# Side-chain changes in a minibinder against a lipocalin-like protein

The target was a lipocalin-like protein from Chitinophagaceae, and its sequence, possibly a single domain, was: MKKILIVMSLLLAVTQARAGDCKGVKERVDPFSNKAEKTAQFTIGGMFTKWTIEMEQKEGAATMRWGIAAQGEFNQKLDIGTKLLLRLEDGTILTLGTIEASTPVTQAVSGGGAVNVFSVYYLKFALSEETLGALSKSVVTDVKIDVPGLKIKNPTLKGRQMEKIKDVSSCFLNK

The starting design was a helical minibinder of 71 residues: SMIMMAISFFEDLDREYGDDYLTPEEKQDLIQFIQDLKNGTATREQLDKVSEVFKDDVKEEDVEEFRPYLQ

A model of the two together, with the target as the first chain:
């Protein structure tokens, strides 16, 4: 009976070892490069204005990619340096520029006797250690894509959406 | 469609939060709601119940905009 209790205690200790430290972050070793990478994918915005975010740390470099959808057909290519503004709760404003050009992908959805057209932009940003540091210390409260002539409804963040970028940034800094 | 967007949204919440944040009952309520949305039998009561679980993620204006599509 005492041996069974020892085995159960060991199993409980193993199952609790990783709880809560990097929630929502997948870690793996690339089998071809033998290098560790971390990824997280989540959403912000609302039921009808959803944006997707993918954060990745690979070979010591971190990036994030934002998938934004706009109702309508947009043909405008977004050049490298397209600005993303992040307002943090501590009053910091971060300005990030895209590191890749973005050509929109058009999607058509049929419903209710009408065709709705959406254009999806994928915007990729580098995350410096300084930027990760700022993001890890304060929650993002407001986001804006600043593109003249393109009407994109910026999402309003609420609750845990404000914490996701902070939590993932903390995980990426925690070696 | 509004129903399809809602399905996608709640499926994303289920994936993002998983078992770490939800009790078994809350998880079942979410799964049942998603299934009933897909089947066209979801109710406003189910929406309210699930929206309370995710009150930090679900916006009141979205809930009110969506309610008319449900029983």
């Amino acid at each position: 009976m005492k041996k069974i209790l020892i085995v159960m205690s060991l199993l409980l200790a193993v199952t609790q070892a990783r709880a809560g430290d990097c929630k929502g972050v997948k870690e793996r070793v690339d089998p071809f490069s033998n290098k560790a990478e971390k990824t997280a994918q989540f959403t912000i915005g609302g039921m009808f204005t959803k944006w997707t975010i993918e954060m990745e740390q690979k070979e010591g470099a971190a990036t994030m990619r934002w998938g934004i959808a706009a109702q309508g057909e947009f043909n405008q290519k977004l050049d490298i340096g397209t600005k993303l503004l992040l307002r943090l709760e501590d009053g910091t404003i971060l300005t990030l520029g895209t590191i890749e050009a973005s050509t929109p992908v058009t999607q058509a959805v049929s419903g209710g006797g009408a065709v709705n057209v959406f254009s999806v932009y994928y915007l990729k940003f580098a995350l410096s250690e300084e930027t990760l540091g700022a993001l890890s210390k304060s929650v993002v409260t407001d986001v804006k894509i600043d593109v003249p002539g393109l009407k994109i409804k910026n999402p309003t963040l609420k609750g845990r959406q404000m914490e996701k970028i902070k939590d993932v940034s903390s995980c990426f800094l925690n070696k | 469609s509004m129903i399809m967007m809602a399905i996608s949204f709640f499926e994303d919440l289920d994936r993002e939060y998983g078992d770490d944040y939800l009790t078994p009952e809350e998880k079942q309520d979410l799964i049942q709601f998603i299934q009933d949305l897909k089947n066209g039998t979801a109710t406003r009561e189910q929406l309210d119940k699930v929206s309370e679980v995710f009150k930090d993620d679900v916006k009141e204006e979205d809930v009110e905009e969506f309610r008319p599509y449900l029983q």

The site centred on a target loop carrying Gly46, Met47 and Phe48, which the binder's first and fourth helices met with largely nonpolar side chains. Helix 1 also reached the target's strand residues Phe42, Thr43 and Lys50, while helix 3 and the loop after it lay along the target stretch from Thr156 to Arg160. All structures and outcomes described here are computational predictions from a structural model, plausible but not verified by experiment.

## Hydrogen bonds to Lys50, Thr156 and Lys158

The first trial combined S8V and K55N, and scored far below the starting design. In helix 1, Ser8 had hydrogen-bonded to the target's Lys50, and in helix 3 the backbone of Lys55 had bonded to the target's Lys158. The variant could not be placed reliably on the target. Valine lacks serine's hydroxyl, which may explain the loss, but neither change was tested alone.

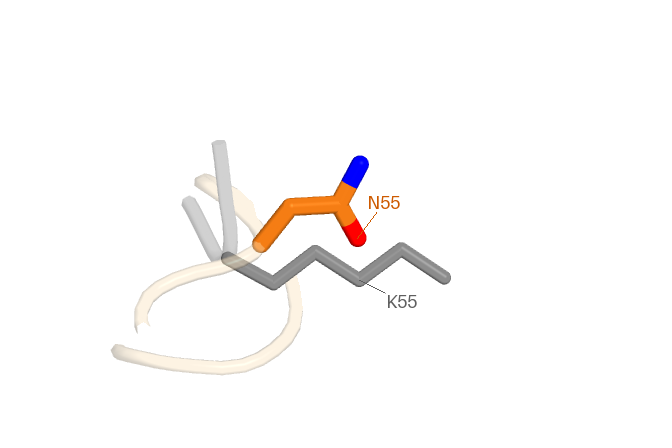
K55N, with the variant laid onto the earlier design's pose and no target residue near enough to draw; close-ups show the old side chain in gray, the new one in orange and target residues in blue. These views use one predicted model apiece and draw its polar contacts as dashes; a bond that most other predictions lack is treated as absent in the text.

With K59H, the modelled interaction became stronger. Lys59, in the loop after helix 3, had rested against the target's Gly46 and hydrogen-bonded to the backbone of Thr156. Histidine kept that bond and lay against Thr156 and Lys158. A compact, mostly neutral ring probably suited a place beside a target lysine better than another positive charge did. The binder's Glu16 lost its salt bridge to Lys164, but the variant became the best design so far.

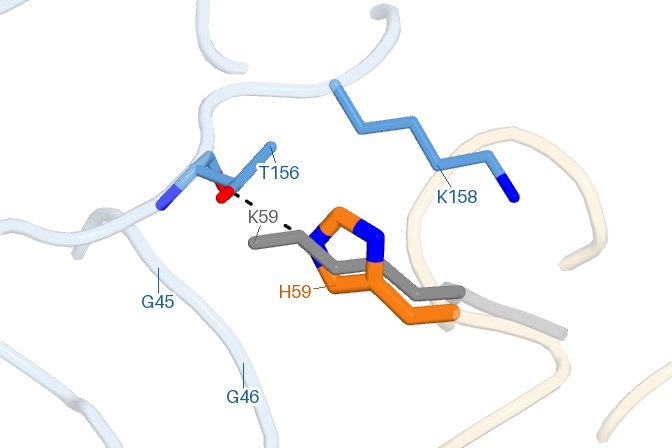
K59H beside the target's Gly45, Gly46, Thr156 and Lys158.

## The loop carrying Met47 and Phe48

The next trial, D62I, scored far below the best design so far. Asp62, in helix 4, had hydrogen-bonded to the backbone of the target's Met47 while touching Met47 and Phe48. With isoleucine, the model found no dependable binding arrangement. Despite its nonpolar neighbours, this position apparently needed something that a hydrocarbon side chain could not supply.

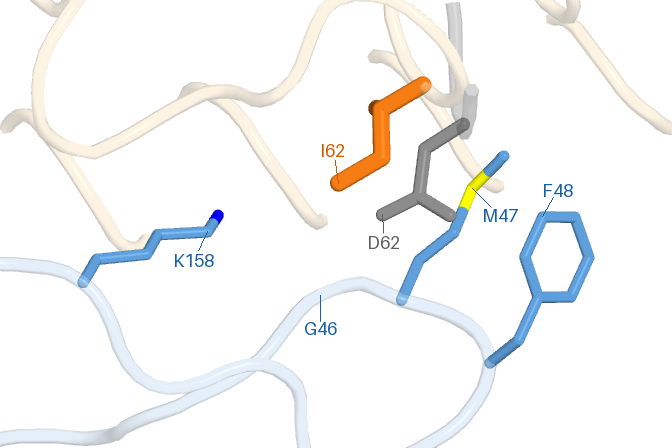
D62I with the target's Gly46, Met47, Phe48 and Lys158.

F9I weakened the modelled interaction and was dropped. Phe9, in helix 1, had covered the target's Gly46 and Met47, whereas isoleucine touched Met47 and Phe48. Along the same helix, Ala6, Ser8 and Asp12 lost contacts with Met47, Lys50 and Thr43 respectively, and new contacts with the target's Lys164 and Gly24 did not compensate. Glycine leaves its backbone exposed, and a flat ring probably covered it better than a branched side chain could.

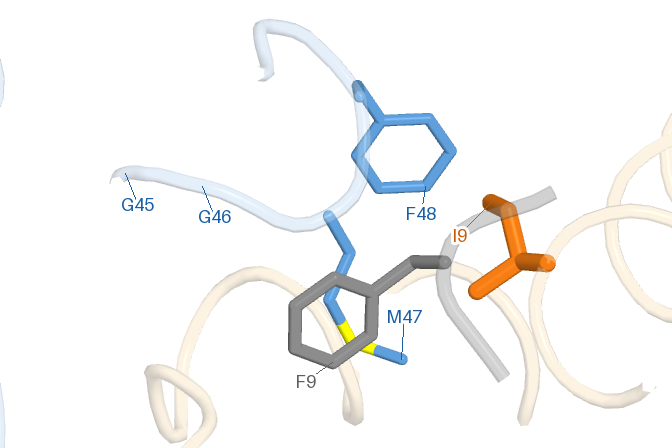
F9I against the target's Gly45, Gly46, Met47 and Phe48.

F9Y and D57E together scored above the best design so far, and both were carried forward. Tyr9 preserved the ring's contact with Gly46 and Met47. In helix 3, Asp57 had already formed a salt bridge with the target's Arg160; the longer glutamate retained it, lay along the arginine and hydrogen-bonded to its backbone. The binder's Asp56 also gained a backbone hydrogen bond to Gly159, and Tyr17 reached Lys164, although Phe66 lost touch with Phe48. The new contacts suggested a benefit from Glu57, but its share could not be separated from that of Tyr9.

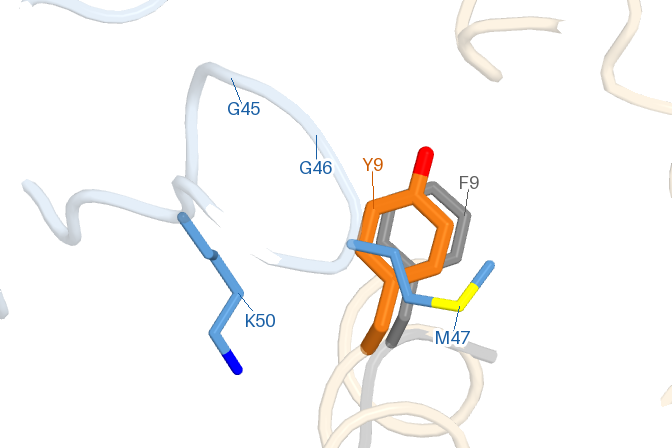
F9Y near the target's Gly45, Gly46, Met47 and Lys50.

Pairing F10Y with E65W left the modelled interaction much weaker. Tyr10 in helix 1 touched the target's Met47 as phenylalanine had, and Trp65 in helix 4 touched Phe48 as glutamate had. Some hydrogen bonds even appeared elsewhere, so the contacts did not explain the decline. A buried hydroxyl, the added bulk or the lost negative charge could each have contributed.

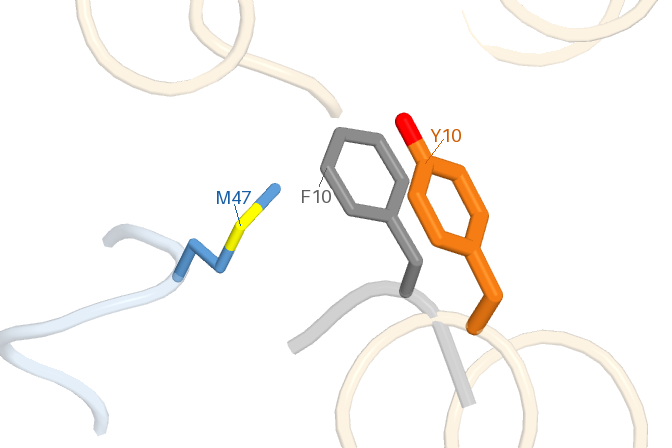
F10Y next to the target's Met47.

D62N also scored far below the best design so far. Asparagine is close to aspartate in shape, and it kept both the hydrogen bond to the Met47 backbone and the contacts with Met47 and Phe48. Since isoleucine and asparagine both removed the negative charge, the carboxylate itself probably mattered, perhaps as a stronger hydrogen-bond acceptor or as a complement to a site rich in lysine and arginine.

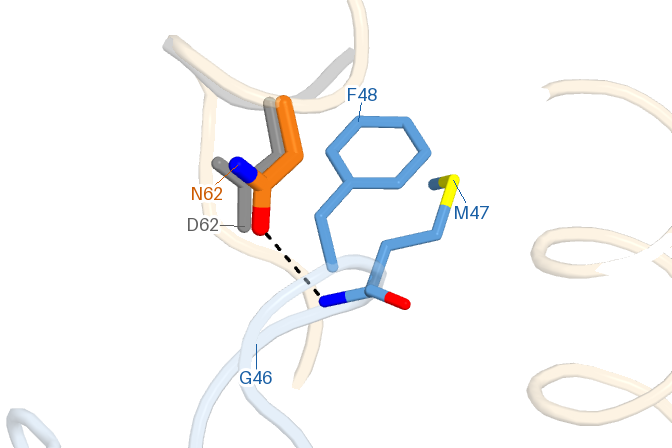
D62N with the target's Gly46, Met47 and Phe48.

## Lys158, Arg160 and the flanks of the central loop

The modelled interaction weakened sharply with V58Y. Val58, in the loop after helix 3, had bonded to the target's Lys158 through its backbone, and tyrosine did the same without adding a side-chain contact. The interface offered no clear explanation, although the larger residue may have fitted poorly within the binder itself.

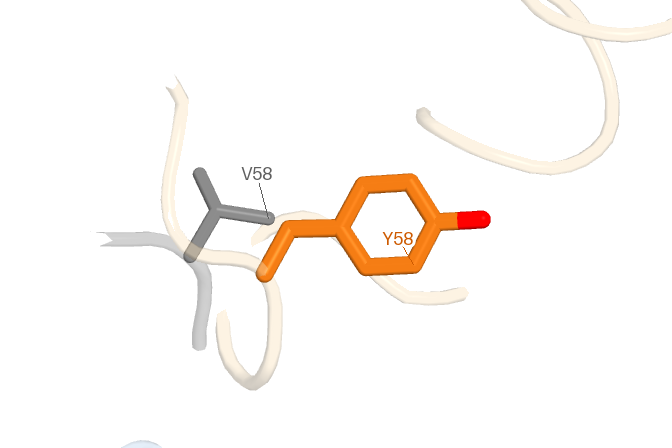
V58Y, with no target residue near enough to draw.

A trial of E16D with E57S scored below the best design so far. In helix 1, Asp16 kept glutamate's hydrogen bonds to the target's Thr43 and its contact with Phe42, but no longer nestled against Thr43. Ser57 gave up all of glutamate's interactions with Arg160 and touched Gln161 instead, while the bond from the binder's Val58 to Lys158 disappeared. Tyr9 and Tyr17 made new hydrogen bonds to the target backbone. Losing the Arg160 salt bridge was a plausible cause, though the shorter acid at position 16 may also have counted.

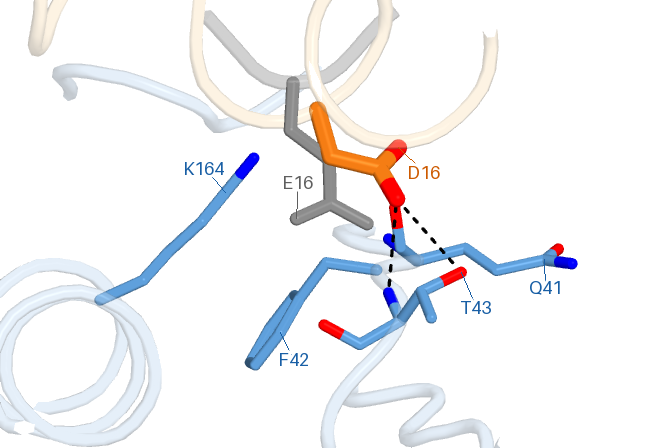
E16D beside the target's Gln41, Phe42, Thr43 and Lys164.

M2F and V58I together gave a weaker modelled interaction. At the start of helix 1, Phe2 kept methionine's contact with the target's Phe48 and also reached Gly111, and the binder's Phe66 regained Phe48. Ile58 preserved the backbone bond to Lys158. These contacts did not account for the result. Both trials that enlarged Val58 were consistent with limited room there, but in this one Phe2 could equally have been responsible.

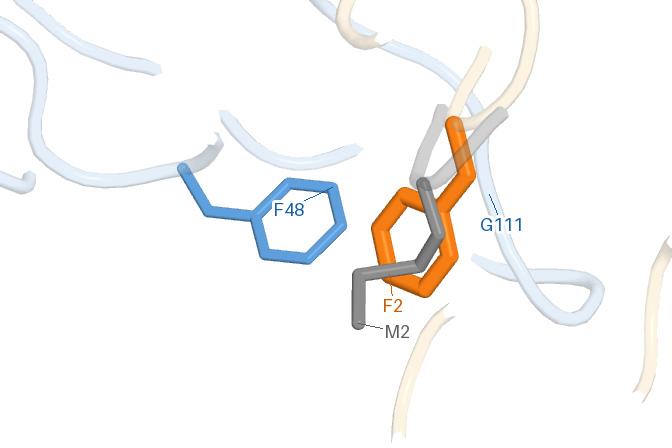
M2F with the target's Phe48 and Gly111.

## The edge at Lys23 and Arg160

The combination of Y21D and Y69Q scored above the best design so far and replaced it. Tyr21, in the loop after helix 1, had leaned against the target's Lys23 and Arg160, and aspartate formed salt bridges with both. Position 69, in helix 4, had no consistent contact with the target before or after. Charge pairing at position 21 was therefore the likelier explanation, although an indirect effect of Gln69 remained possible.

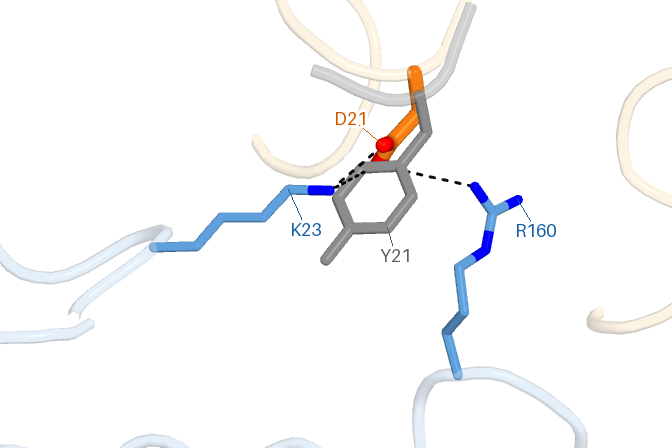
Y21D with the target's Lys23 and Arg160.

D20Y scored about level with the best design so far and was not kept. Asp20, in the same loop, had only grazed the target's Lys23. Tyrosine settled against it, and the neighbouring Asp21 added contact with Arg160. The extra surface may have contributed little at this edge, or merely offset the loss of an acid near a lysine.

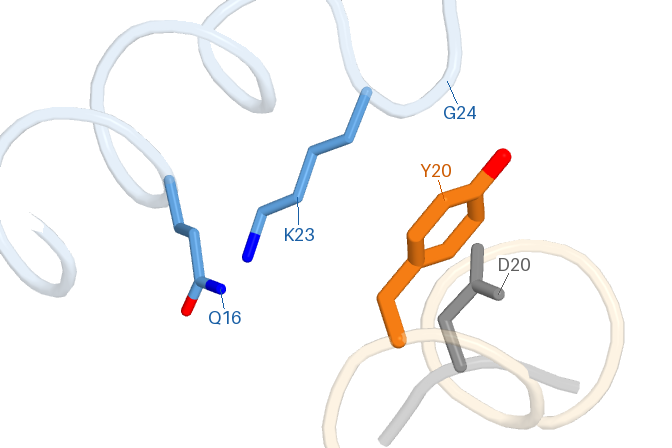
D20Y near the target's Gln16, Lys23 and Gly24.

## Helix 1 along Thr43 and Met47

When E16R was joined with F54W, the modelled interaction became far weaker. Arg16 still touched the target's Phe42, but exchanged glutamate's hydrogen bonds to Thr43 for one to the Gln41 backbone. The binder's Asp12 also lost its contact with Thr43 and its salt bridge to Lys50. Position 54, in helix 3, only brushed Arg160 with either ring. Reversing the charge near the target's Lys164 probably disturbed this polar patch, though Trp54 may have added strain within the binder.

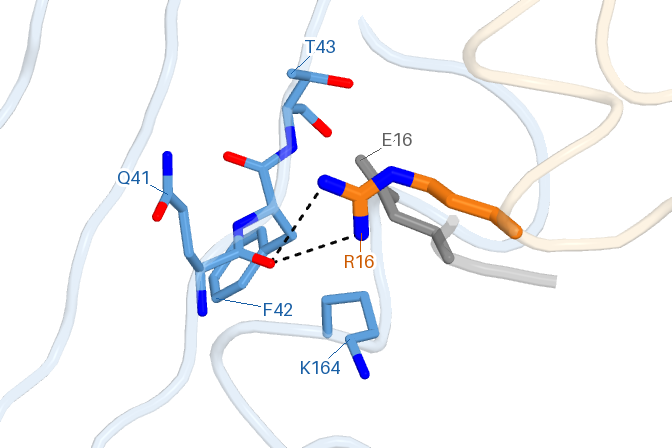
E16R beside the target's Gln41, Phe42, Thr43 and Lys164.

A6L with F66W scored far below the best design so far. Leu6 in helix 1 still touched the target's Met47, and Trp66 in helix 4 still touched Met47 and Phe48. The unchanged partners left the result unexplained, but both side chains had grown around the same methionine, so crowding was a reasonable inference.

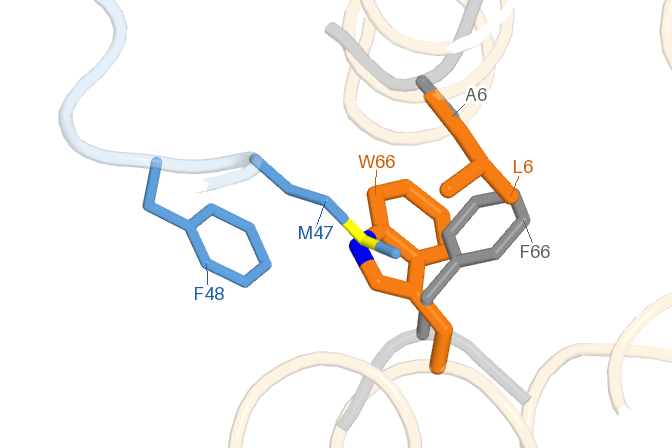
A6L and F66W around the target's Met47 and Phe48.

F10P and D21S weakened the modelled interaction greatly. Phe10 had lain against the target's Met47, and Asp21 had paired with Lys23 and Arg160; the variant had no trustworthy placement on the target. Proline removes the aromatic ring and tends to break a helix, while serine cannot form salt bridges, so either change or both could have caused the loss.

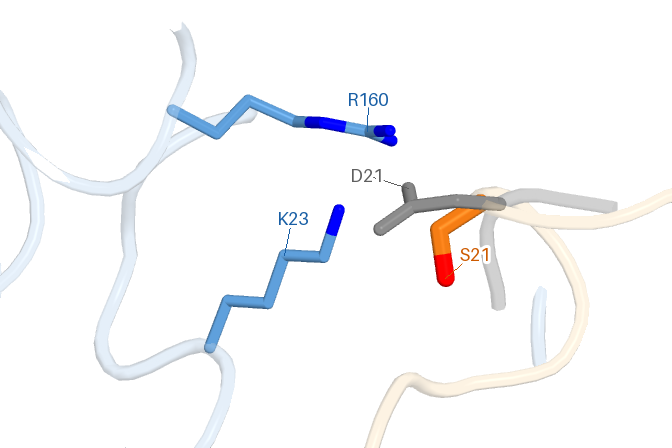
D21S with the target's Lys23 and Arg160, the variant laid onto the earlier design's pose.

## The assembled interface

The best design overall carried F9Y, Y21D, D57E, K59H and Y69Q. It scored far above the start, with a confidently predicted interface, and its sequence was: SMIMMAISYFEDLDREYGDDDLTPEEKQDLIQFIQDLKNGTATREQLDKVSEVFKDEVHEEDVEEFRPQLQ

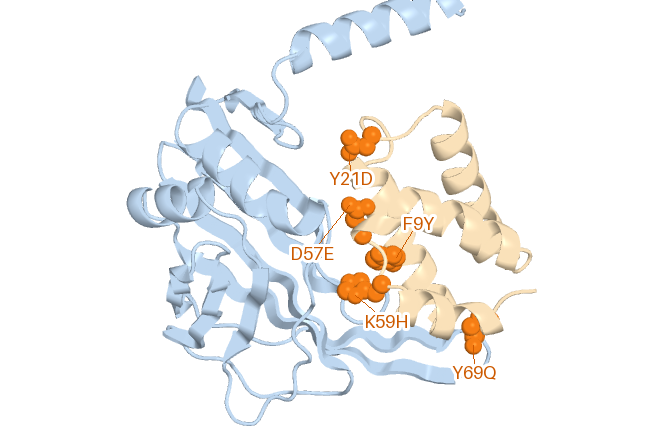
The whole final complex, with the target in pale blue, the binder in pale orange and the side chains that differ from the start as orange spheres.

## What this target wants from a binder

The predictions favored a close, largely nonpolar fit around the target's Met47 and Phe48, supplied by the binder's Met2, Met5, Ala6, Tyr9, Phe10 and Phe66. Position 9 did best with an aromatic ring over Gly46. Within this patch, position 62 favored aspartate bonded to the Met47 backbone, and even asparagine was a poor substitute.

Around that centre, the predictions favored acids facing the target's basic residues: Asp12 at Lys50, Glu57 at Arg160, and Asp21 at Lys23 and Arg160. The best design also retained Ser8 bonded to Lys50 and Glu16 bonded to Thr43, although these positions were varied only in paired changes. Beside the target's Thr156 and Lys158, histidine was preferred to lysine at position 59, with valine next to it at position 58.

The predictions argued against removing the charge at position 62 or placing a large ring at position 58. Less certainly, since the changes came in pairs, they disfavored extra bulk around Met47 and Phe48, arginine at position 16 and proline within helix 1. Added contact alone was a poor guide to a stronger modelled interaction.